Mutations in a nanobody designed against toxin higB-1

The target is the bacterial toxin higB-1: MIKSFRDRYLEQFYLEGMRSRLIPGMLERQLARKLDMLAAAQQERDLHHPTGNYYKRLSGPFQGWSSLRVNMHWRLMFQWRHDAAERIYLDPHQDT

The starting nanobody, numbered sequentially rather than by an antibody scheme: QVQLVESGGGMVQPGGSLRLSCAASGFTFSEDNMHWVRRAPGKGPEWVSTITDDGSSTSYADSVEGRFTISRDNAKNTLYLQMNSLKPEDTALYYCAKADIPTPNLLSDYWGQGTQVTVSS

Predicted starting complex, target first:
Amino acid sequence: MIKSFRDRYLEQFYLEGMRSRLIPGMLERQLARKLDMLAAAQQERDLHHPTGNYYKRLSGPFQGWSSLRVNMHWRLMFQWRHDAAERIYLDPHQDT
Amino acid sequence: QVQLVESGGGMVQPGGSLRLSCAASGFTFSEDNMHWVRRAPGKGPEWVSTITDDGSSTSYADSVEGRFTISRDNAKNTLYLQMNSLKPEDTALYYCAKADIPTPNLLSDYWGQGTQVTVSS
């Protein structure tokens, strides 16, 4: 389940179908798919499947945050609380 | 205007204790993770500890784990750091930091002025 987005452009992309220059056009299909998986998840363990999600609870300065891979260069960051994703944002990330 | 004001620093002997406070205003304190960061003489910033917005989860740098305890009081908009078994290497300027998203270097515009902790005999 999705409770909130950090960034309005990401909320508008998912809920209203709006494009944004902050979302690479080649990413849009996969991003929408990953957001659908967050929306459909009923509990945290659902996020581990498929394994290409590379779902992680983060630690250290990122304590209380989770990540879910979109592709090799992008991930979704969010707080997972009470079986819902909160404050979701899109993060450029290098898997290298 | 986001404001963070640290207090509770001072001089203490090795093995001593201090409790730092951070008074927060200008934002909804209960919605943000909070952090302690320190800067020792001649060094860059070092992450010390993080607490989640509701206080349910905490984390610590290896160098302070077991000696420091982060806590928060969301009703008072206040962050705390209880520092026990202090060592000379804990000597630093201590800052609280607000970040919606932590950055690797924690160079957010939302740091306080800092409170000095000096551990010396």
């Amino acid at each position: 389940m999705i409770k909130s987005f950090r960034d309005r452009y990401l909320e508008q992309f998912y809920l209203e179908g709006m494009r944004s220059r902050l979302i690479p056009g080649m990413l849009e299909r996969q991003l929408a798919r990953k957001l659908d998986m967050l929306a459909a998840a009923q509990q945290e363990r659902d996020l581990h499947h498929p394994t290409g999600n590379y779902y992680k609870r983060l630690s250290g300065p990122f304590q209380g945050w989770s990540s879910l891979r979109v592709n090799m260069h992008w991930r979704l960051m969010f707080q997972w609380r009470h079986d819902a994703a909160e404050r979701i944002y899109l993060d450029p990330h290098q898997d290298t | 205007q986001v404001q963070l004001v640290e207090s509770g620093g001072g001089m203490v002997q090795p093995g001593g204790s201090l409790r730092l406070s951070c008074a927060a205003s200008g934002f909804t304190f209960s919605e943000d993770n909070m952090h302690w960061v320190r800067r020792a003489p001649g060094k860059g910033p070092e992450w010390v500890s993080t607490i989640t917005d509701d206080g349910s989860s905490t984390s610590y740098a290896d160098s302070v784990e077991g000696r420091f305890t982060i806590s928060r009081d969301n009703a008072k908009n206040t962050l705390y750091l209880q520092m026990n078994s202090l060592k000379p290497e804990d000597t630093a300027l201590y800052y609280c930091a607000k970040a919606d998203i932590p950055t690797p270097n924690l160079l957010s515009d939302y740091w306080g002025q800092g409170t000095q902790v000096t551990v010396s005999s």

Every structure and outcome here reflects how a computational model sees the interface, and none comes from an experiment.

Trial 1. The nanobody mutations p.His35Tyr + p.Thr50Tyr enlarge CDR1 and CDR2 residues that only graze target Pro61 and, for Thr50, target Gly60 and Gln63. Predicted binding is reduced relative to the starting design, the first reference. No reliable pose emerges, perhaps because two tyrosines crowd this target loop.

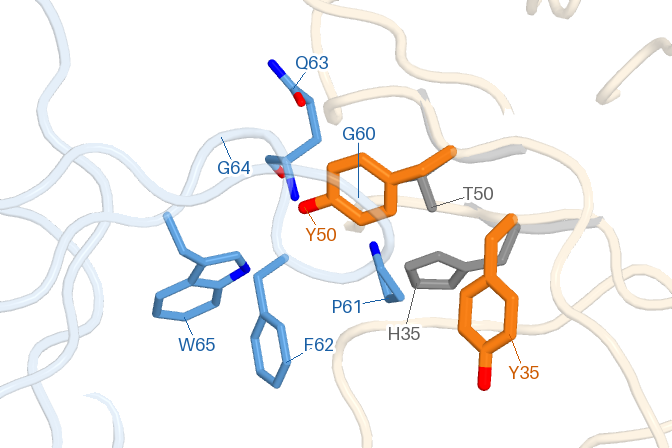
p.His35Tyr + p.Thr50Tyr overlaid on the reference pose near target Gly60 to Trp65, with old side chains gray, new ones orange and target residues blue. Dashes in these pictures mark polar contacts in a single prediction; the text counts only contacts that most of the models share.

Trial 2. In CDR2, p.Asp53Trp + p.Asp54Trp replaces two aspartates that form salt bridges with target Arg81. The pair is predicted to be damaging. Docking becomes uncertain, and either lost charge or added bulk could be responsible.

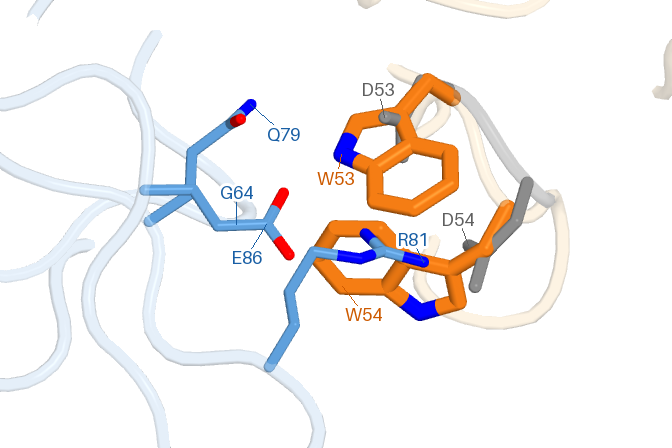
p.Asp53Trp + p.Asp54Trp on the reference pose, near target Gln79 and Arg81.

Trial 3. p.Leu106Ile changes a CDR3 residue with no consistent target contact. The modelled interaction gets weaker. The nanobody has no clear placement, which the contacts do not explain.

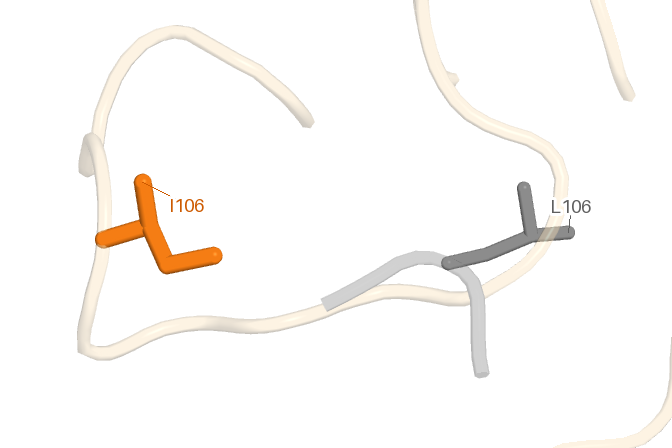
p.Leu106Ile on the reference pose, with no target residue close enough to draw.

Trial 4. p.Asp54Pro removes an aspartate that lies against target Arg81 and pairs with its charge. Predicted binding is reduced. The pose is unsettled, possibly because proline both removes the charge and restricts the CDR2 backbone.

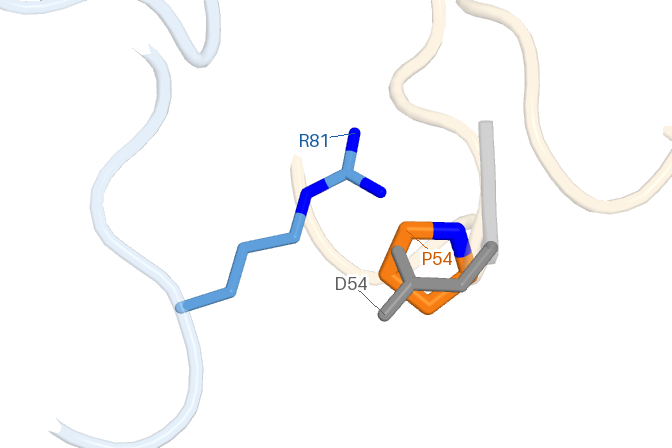
p.Asp54Pro beside target Arg81.

Trial 5. p.Ile101Pro alters a CDR3 residue resting on target Arg6 and Tyr89. It is predicted to be advantageous and enters the reference. Pro101 sits against target Trp65 and Tyr89, while nanobody Asp100 gains a hydrogen bond to target Trp65 and a backbone hydrogen bond with target Arg87. Proline packs well on aromatic rings and may also hold the loop in a useful shape.

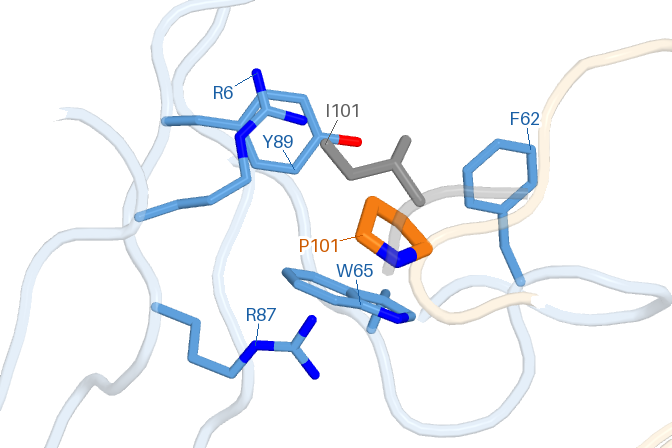
p.Ile101Pro among target Arg6, Trp65, Arg87 and Tyr89.

Trial 6. p.Ser57Thr adds a methyl group to a CDR2 serine that hydrogen-bonds to target Gln63. The modelled interaction weakens. Although the hydroxyl survives, no dependable pose does, suggesting that branching is awkward here.

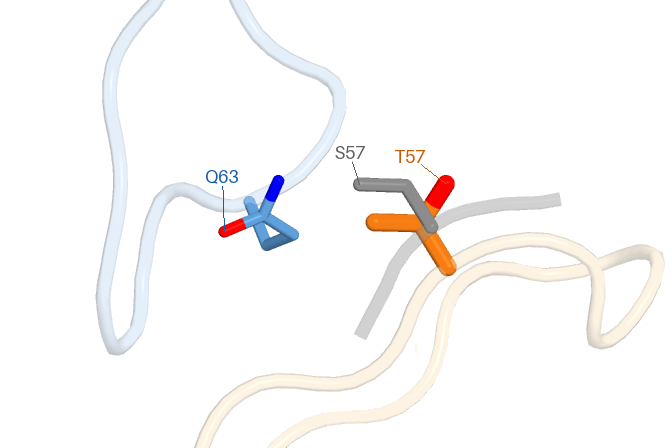
p.Ser57Thr beside target Gln63.

Trial 7. p.Ser59Tyr + p.Pro101Trp changes two loops. Ser59 in CDR2 hydrogen-bonds to the backbone of target Gly60 and packs against it and Gln63; Pro101 meets target Trp65 and Tyr89. Predicted binding is greatly reduced. The complex is poorly defined, and either large ring could be overfilling its site.

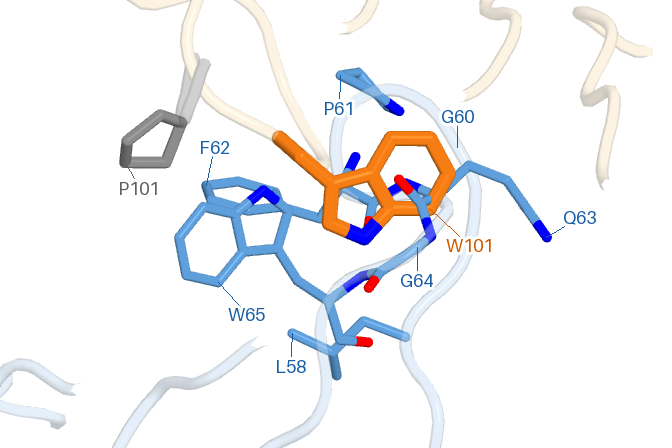
p.Pro101Trp on the reference pose, with target Pro61, Phe62 and Trp65.

Trial 8. p.Asp53Leu swaps a salt-bridge partner of target Arg81 for a similarly shaped hydrocarbon. This is predicted to be severely damaging. No convincing pose remains, plausibly because leucine offers the arginine's charged end nothing in return.

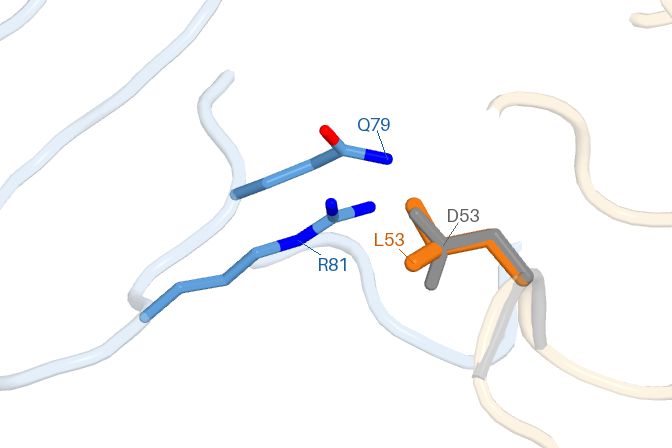
p.Asp53Leu on the reference pose, near target Gln79 and Arg81.

Trial 9. p.Asn33Gln + p.Pro101Tyr lengthens a CDR1 residue hydrogen-bonded to the backbone of target Gln63 and replaces the proline on target Trp65 and Tyr89. The modelled interaction gets much weaker. Placement is unreliable; the longer amide may overshoot its partner, or CDR3 may lose its shape.

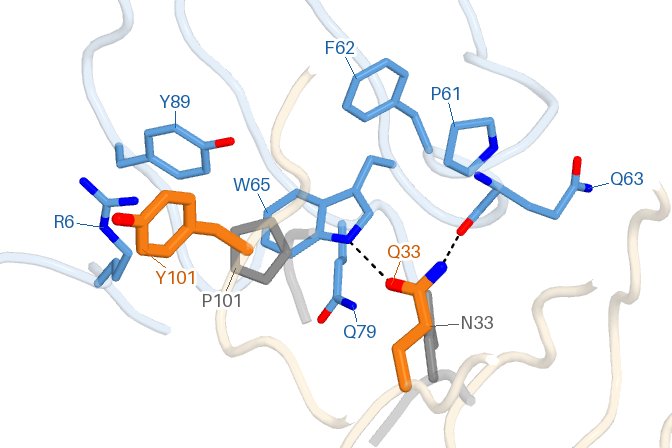
p.Asn33Gln + p.Pro101Tyr with target Gln63, Trp65 and Tyr89.

Trial 10. p.Thr58Gln + p.Pro101Trp changes a CDR2 residue that just brushes target Gln63, along with the same proline. Predicted binding is sharply reduced, and the pose is again uncertain. Three variants with an aromatic residue at 101 now fare alike, which casts suspicion on that change, though none isolates it.

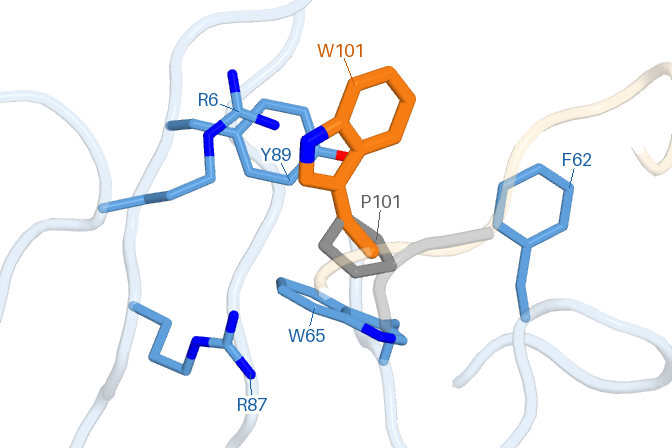
p.Pro101Trp among target Arg6, Trp65 and Tyr89.

Trial 11. In CDR3, p.Asp100Trp + p.Pro102Tyr replaces the aspartate bonded to target Trp65 and Arg87 and the proline lying on target Pro61 and Phe62. The combination is predicted to be highly damaging. No trustworthy complex results, perhaps because polar bonds and compact packing are disturbed together.

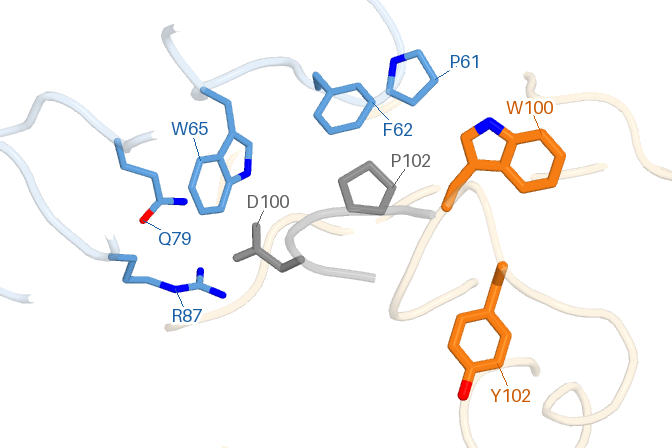
p.Asp100Trp + p.Pro102Tyr on the reference pose, near target Pro61, Phe62, Trp65 and Arg87.

Trial 12. p.Asp53Tyr + p.Asp100Tyr gives up salt bridges to target Arg81 and Arg87, respectively, and Asp100's hydrogen bonds. Predicted binding is improved, and both mutations join the reference. Tyr53 lies against target Arg81 and Tyr100 against target Pro61. In CDR1, Glu31 gains a backbone hydrogen bond with target Arg81, and Asp32 takes over the salt bridge to target Arg87. Nanobody Pro101 trades target Trp65 and Tyr89 for Phe62, and nanobody Thr50 leaves target Pro61. An aromatic face can suit arginine, but neither tyrosine can be credited alone for the gain.

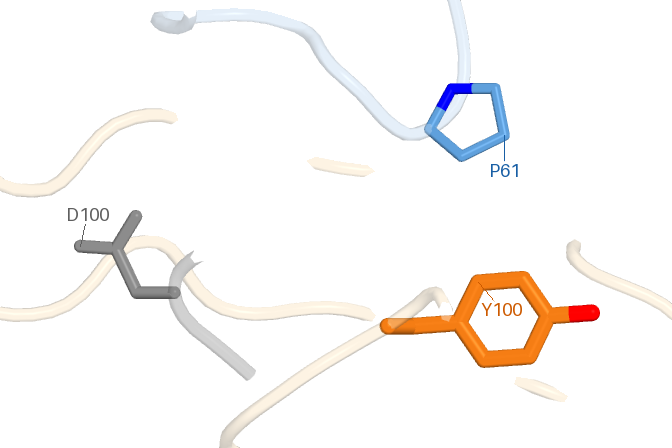
p.Asp100Tyr near target Pro61, with the previous nanobody laid onto the new pose.

Trial 13. p.Asp32Asn neutralizes the CDR1 aspartate now paired with target Arg87. The modelled interaction becomes far weaker. Docking is uncertain despite the similar shape, which points to charge: in this reference, Asp32 supplies that arginine's only salt bridge.

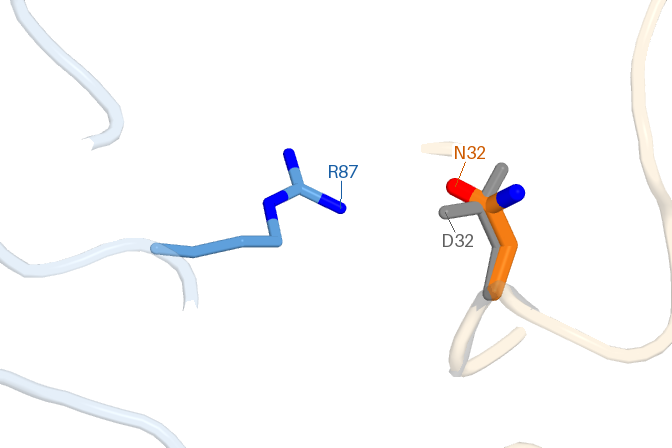
p.Asp32Asn on the reference pose, beside target Arg87.

Trial 14. p.Asp32Asn + p.Thr52Ile combines that neutralization with a change to a CDR2 threonine resting on target Gln63. Predicted binding is again greatly reduced. There is no clear pose, and since p.Asp32Asn suffices for that, we learn only that the isoleucine does not rescue it.

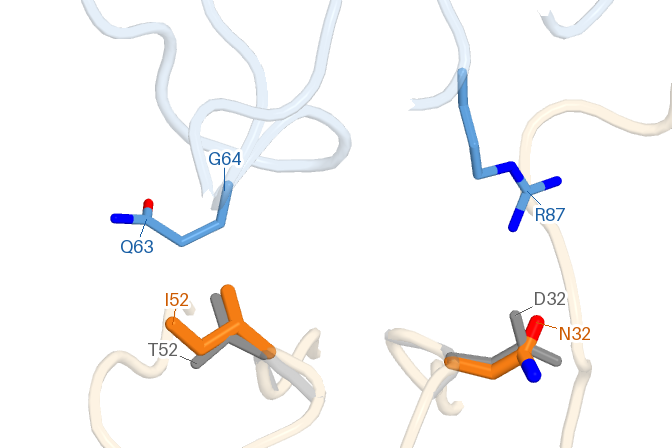
p.Asp32Asn + p.Thr52Ile on the reference pose, near target Gln63 and Arg87.

Trial 15. p.Tyr100Asp + p.Asp109Trp reverts the tyrosine on target Pro61 and replaces a CDR3 aspartate with no regular target contact. The modelled interaction gets stronger, making this the reference. Asp100 packs against target Trp65, hydrogen-bonds to it and Gln79, and forms a salt bridge with target Arg87. Trp109 now covers target Pro61, joined by nanobody His35 and Thr50, while nanobody Pro101 returns from target Phe62 to Trp65. The pair probably divides the work, restoring polar bonds while keeping a ring on the target's proline.

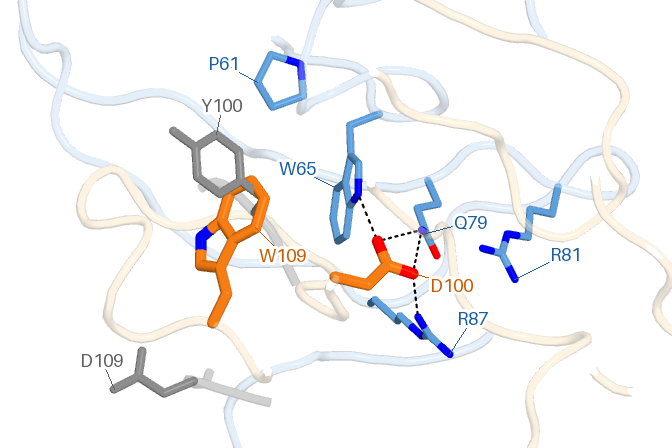
p.Tyr100Asp + p.Asp109Trp near target Pro61, Trp65, Gln79 and Arg87, with the previous nanobody laid onto the new pose.

Trial 16. p.Thr50Arg puts a long, charged side chain where threonine fits against target Pro61 and Gln63. It is predicted to be very damaging. The nanobody finds no secure placement, probably because this snug site cannot accommodate the size or the charge.

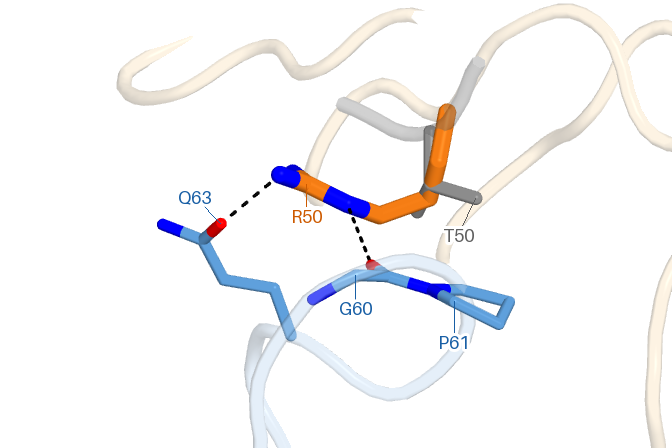
p.Thr50Arg with target Gly60, Pro61 and Gln63.

Trial 17. p.Asp32Pro removes the CDR1 salt bridge to target Arg87. The mutation is predicted to be tolerated, with binding about unchanged, and the reference stays. Pro32 makes no lasting contact. Hydrogen bonds from nanobody Glu31 to target Arg87 and from nanobody Asp100 to target Gln79 disappear, but Asp100 gains a backbone bond with that arginine. Unlike in trial 13, Asp100 is there to pair with the arginine, which may make Asp32 dispensable, although the substitution differs too.

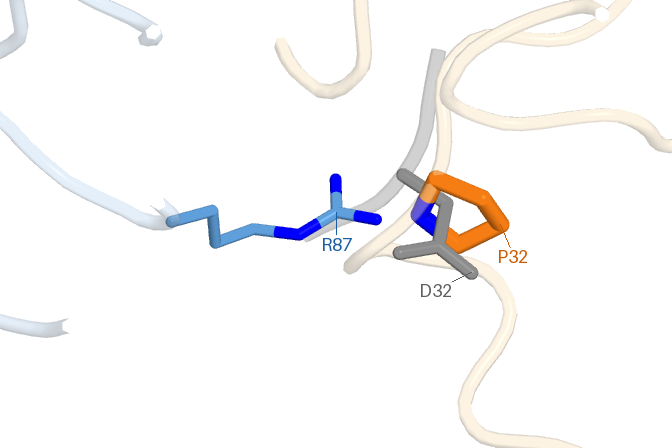
p.Asp32Pro beside target Arg87.

Trial 18. p.Tyr53Ile exchanges the ring on target Arg81 for a branched aliphatic group. Predicted binding is reduced. Ile53 still touches the arginine, but nanobody Glu31 and Asp32 lose their bonds to target Arg87, and nanobody Asp100 swaps its bond to target Gln79 for a backbone one with Arg87. Similar losses are tolerated in trial 17, so the missing tyrosine is the likelier cause.

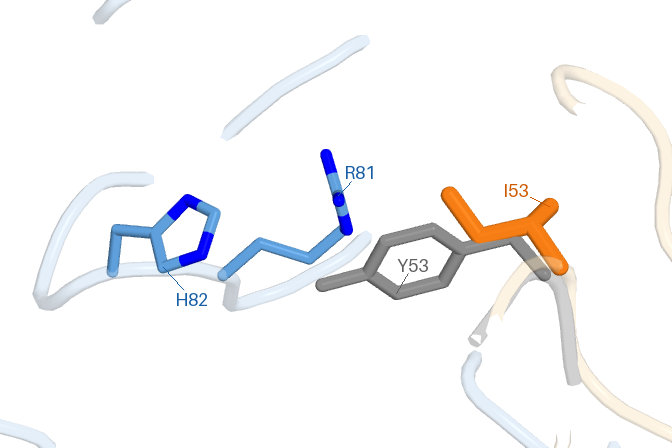
p.Tyr53Ile with target Arg81 and His82.

Trial 19. p.Tyr53Ile + p.Asp100Glu repeats that exchange and lengthens the aspartate bonded to target Trp65, Gln79 and Arg87. The modelled interaction gets much weaker. Ile53 stays on target Arg81 and nanobody Pro102 gains contact with target Trp65, but Glu100 keeps only the salt bridge. The drop exceeds that from p.Tyr53Ile alone, suggesting that one extra methylene spoils the hydrogen-bond geometry.

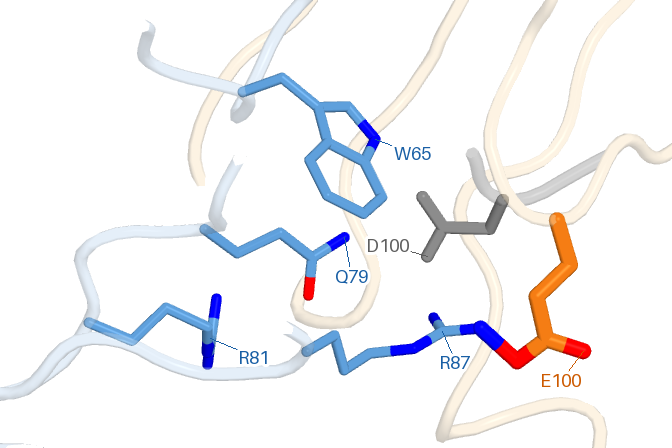
p.Asp100Glu among target Trp65, Gln79 and Arg87.

The best design is the reference from trial 15, carrying p.Asp53Tyr + p.Ile101Pro + p.Asp109Trp. Its predicted binding is greatly improved over the start, and its interface is modelled with moderate confidence.

Its sequence is: QVQLVESGGGMVQPGGSLRLSCAASGFTFSEDNMHWVRRAPGKGPEWVSTITYDGSSTSYADSVEGRFTISRDNAKNTLYLQMNSLKPEDTALYYCAKADPPTPNLLSWYWGQGTQVTVSS

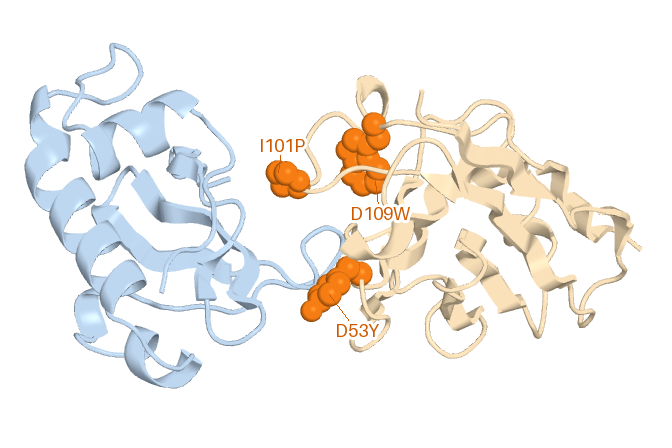
The final complex, with the target pale blue, the nanobody pale orange and side chains that differ from the start as orange spheres.

The predictions favor a binder that fits closely around the target's Gly60 to Trp65 loop and engages its Arg81 and Arg87. In CDR3, they favor a short acid at 100 for target Trp65, Gln79 and Arg87, and proline at 101 against target Arg6, Trp65 and Tyr89, the only gain traced to a single mutation. Nanobody Pro102 and Trp109 lie on target Pro61, and nanobody Tyr53 on target Arg81, though both aromatics arrive in paired mutations. Target Arg87 appears to need at least one acidic partner, at nanobody position 32 or 100.

Around target Gly60, Pro61 and Gln63, the favored design keeps its His35, framework Trp47 and the small polar Asn33, Thr50, Thr52, Ser57 and Ser59. The predictions argue against arginine at nanobody position 50, leucine or isoleucine at 53, proline at 54, threonine at 57, glutamate at 100 and isoleucine at 106. On the weaker evidence of paired mutations, they also disfavor larger aromatics at 35, 50, 59, 101 and 102.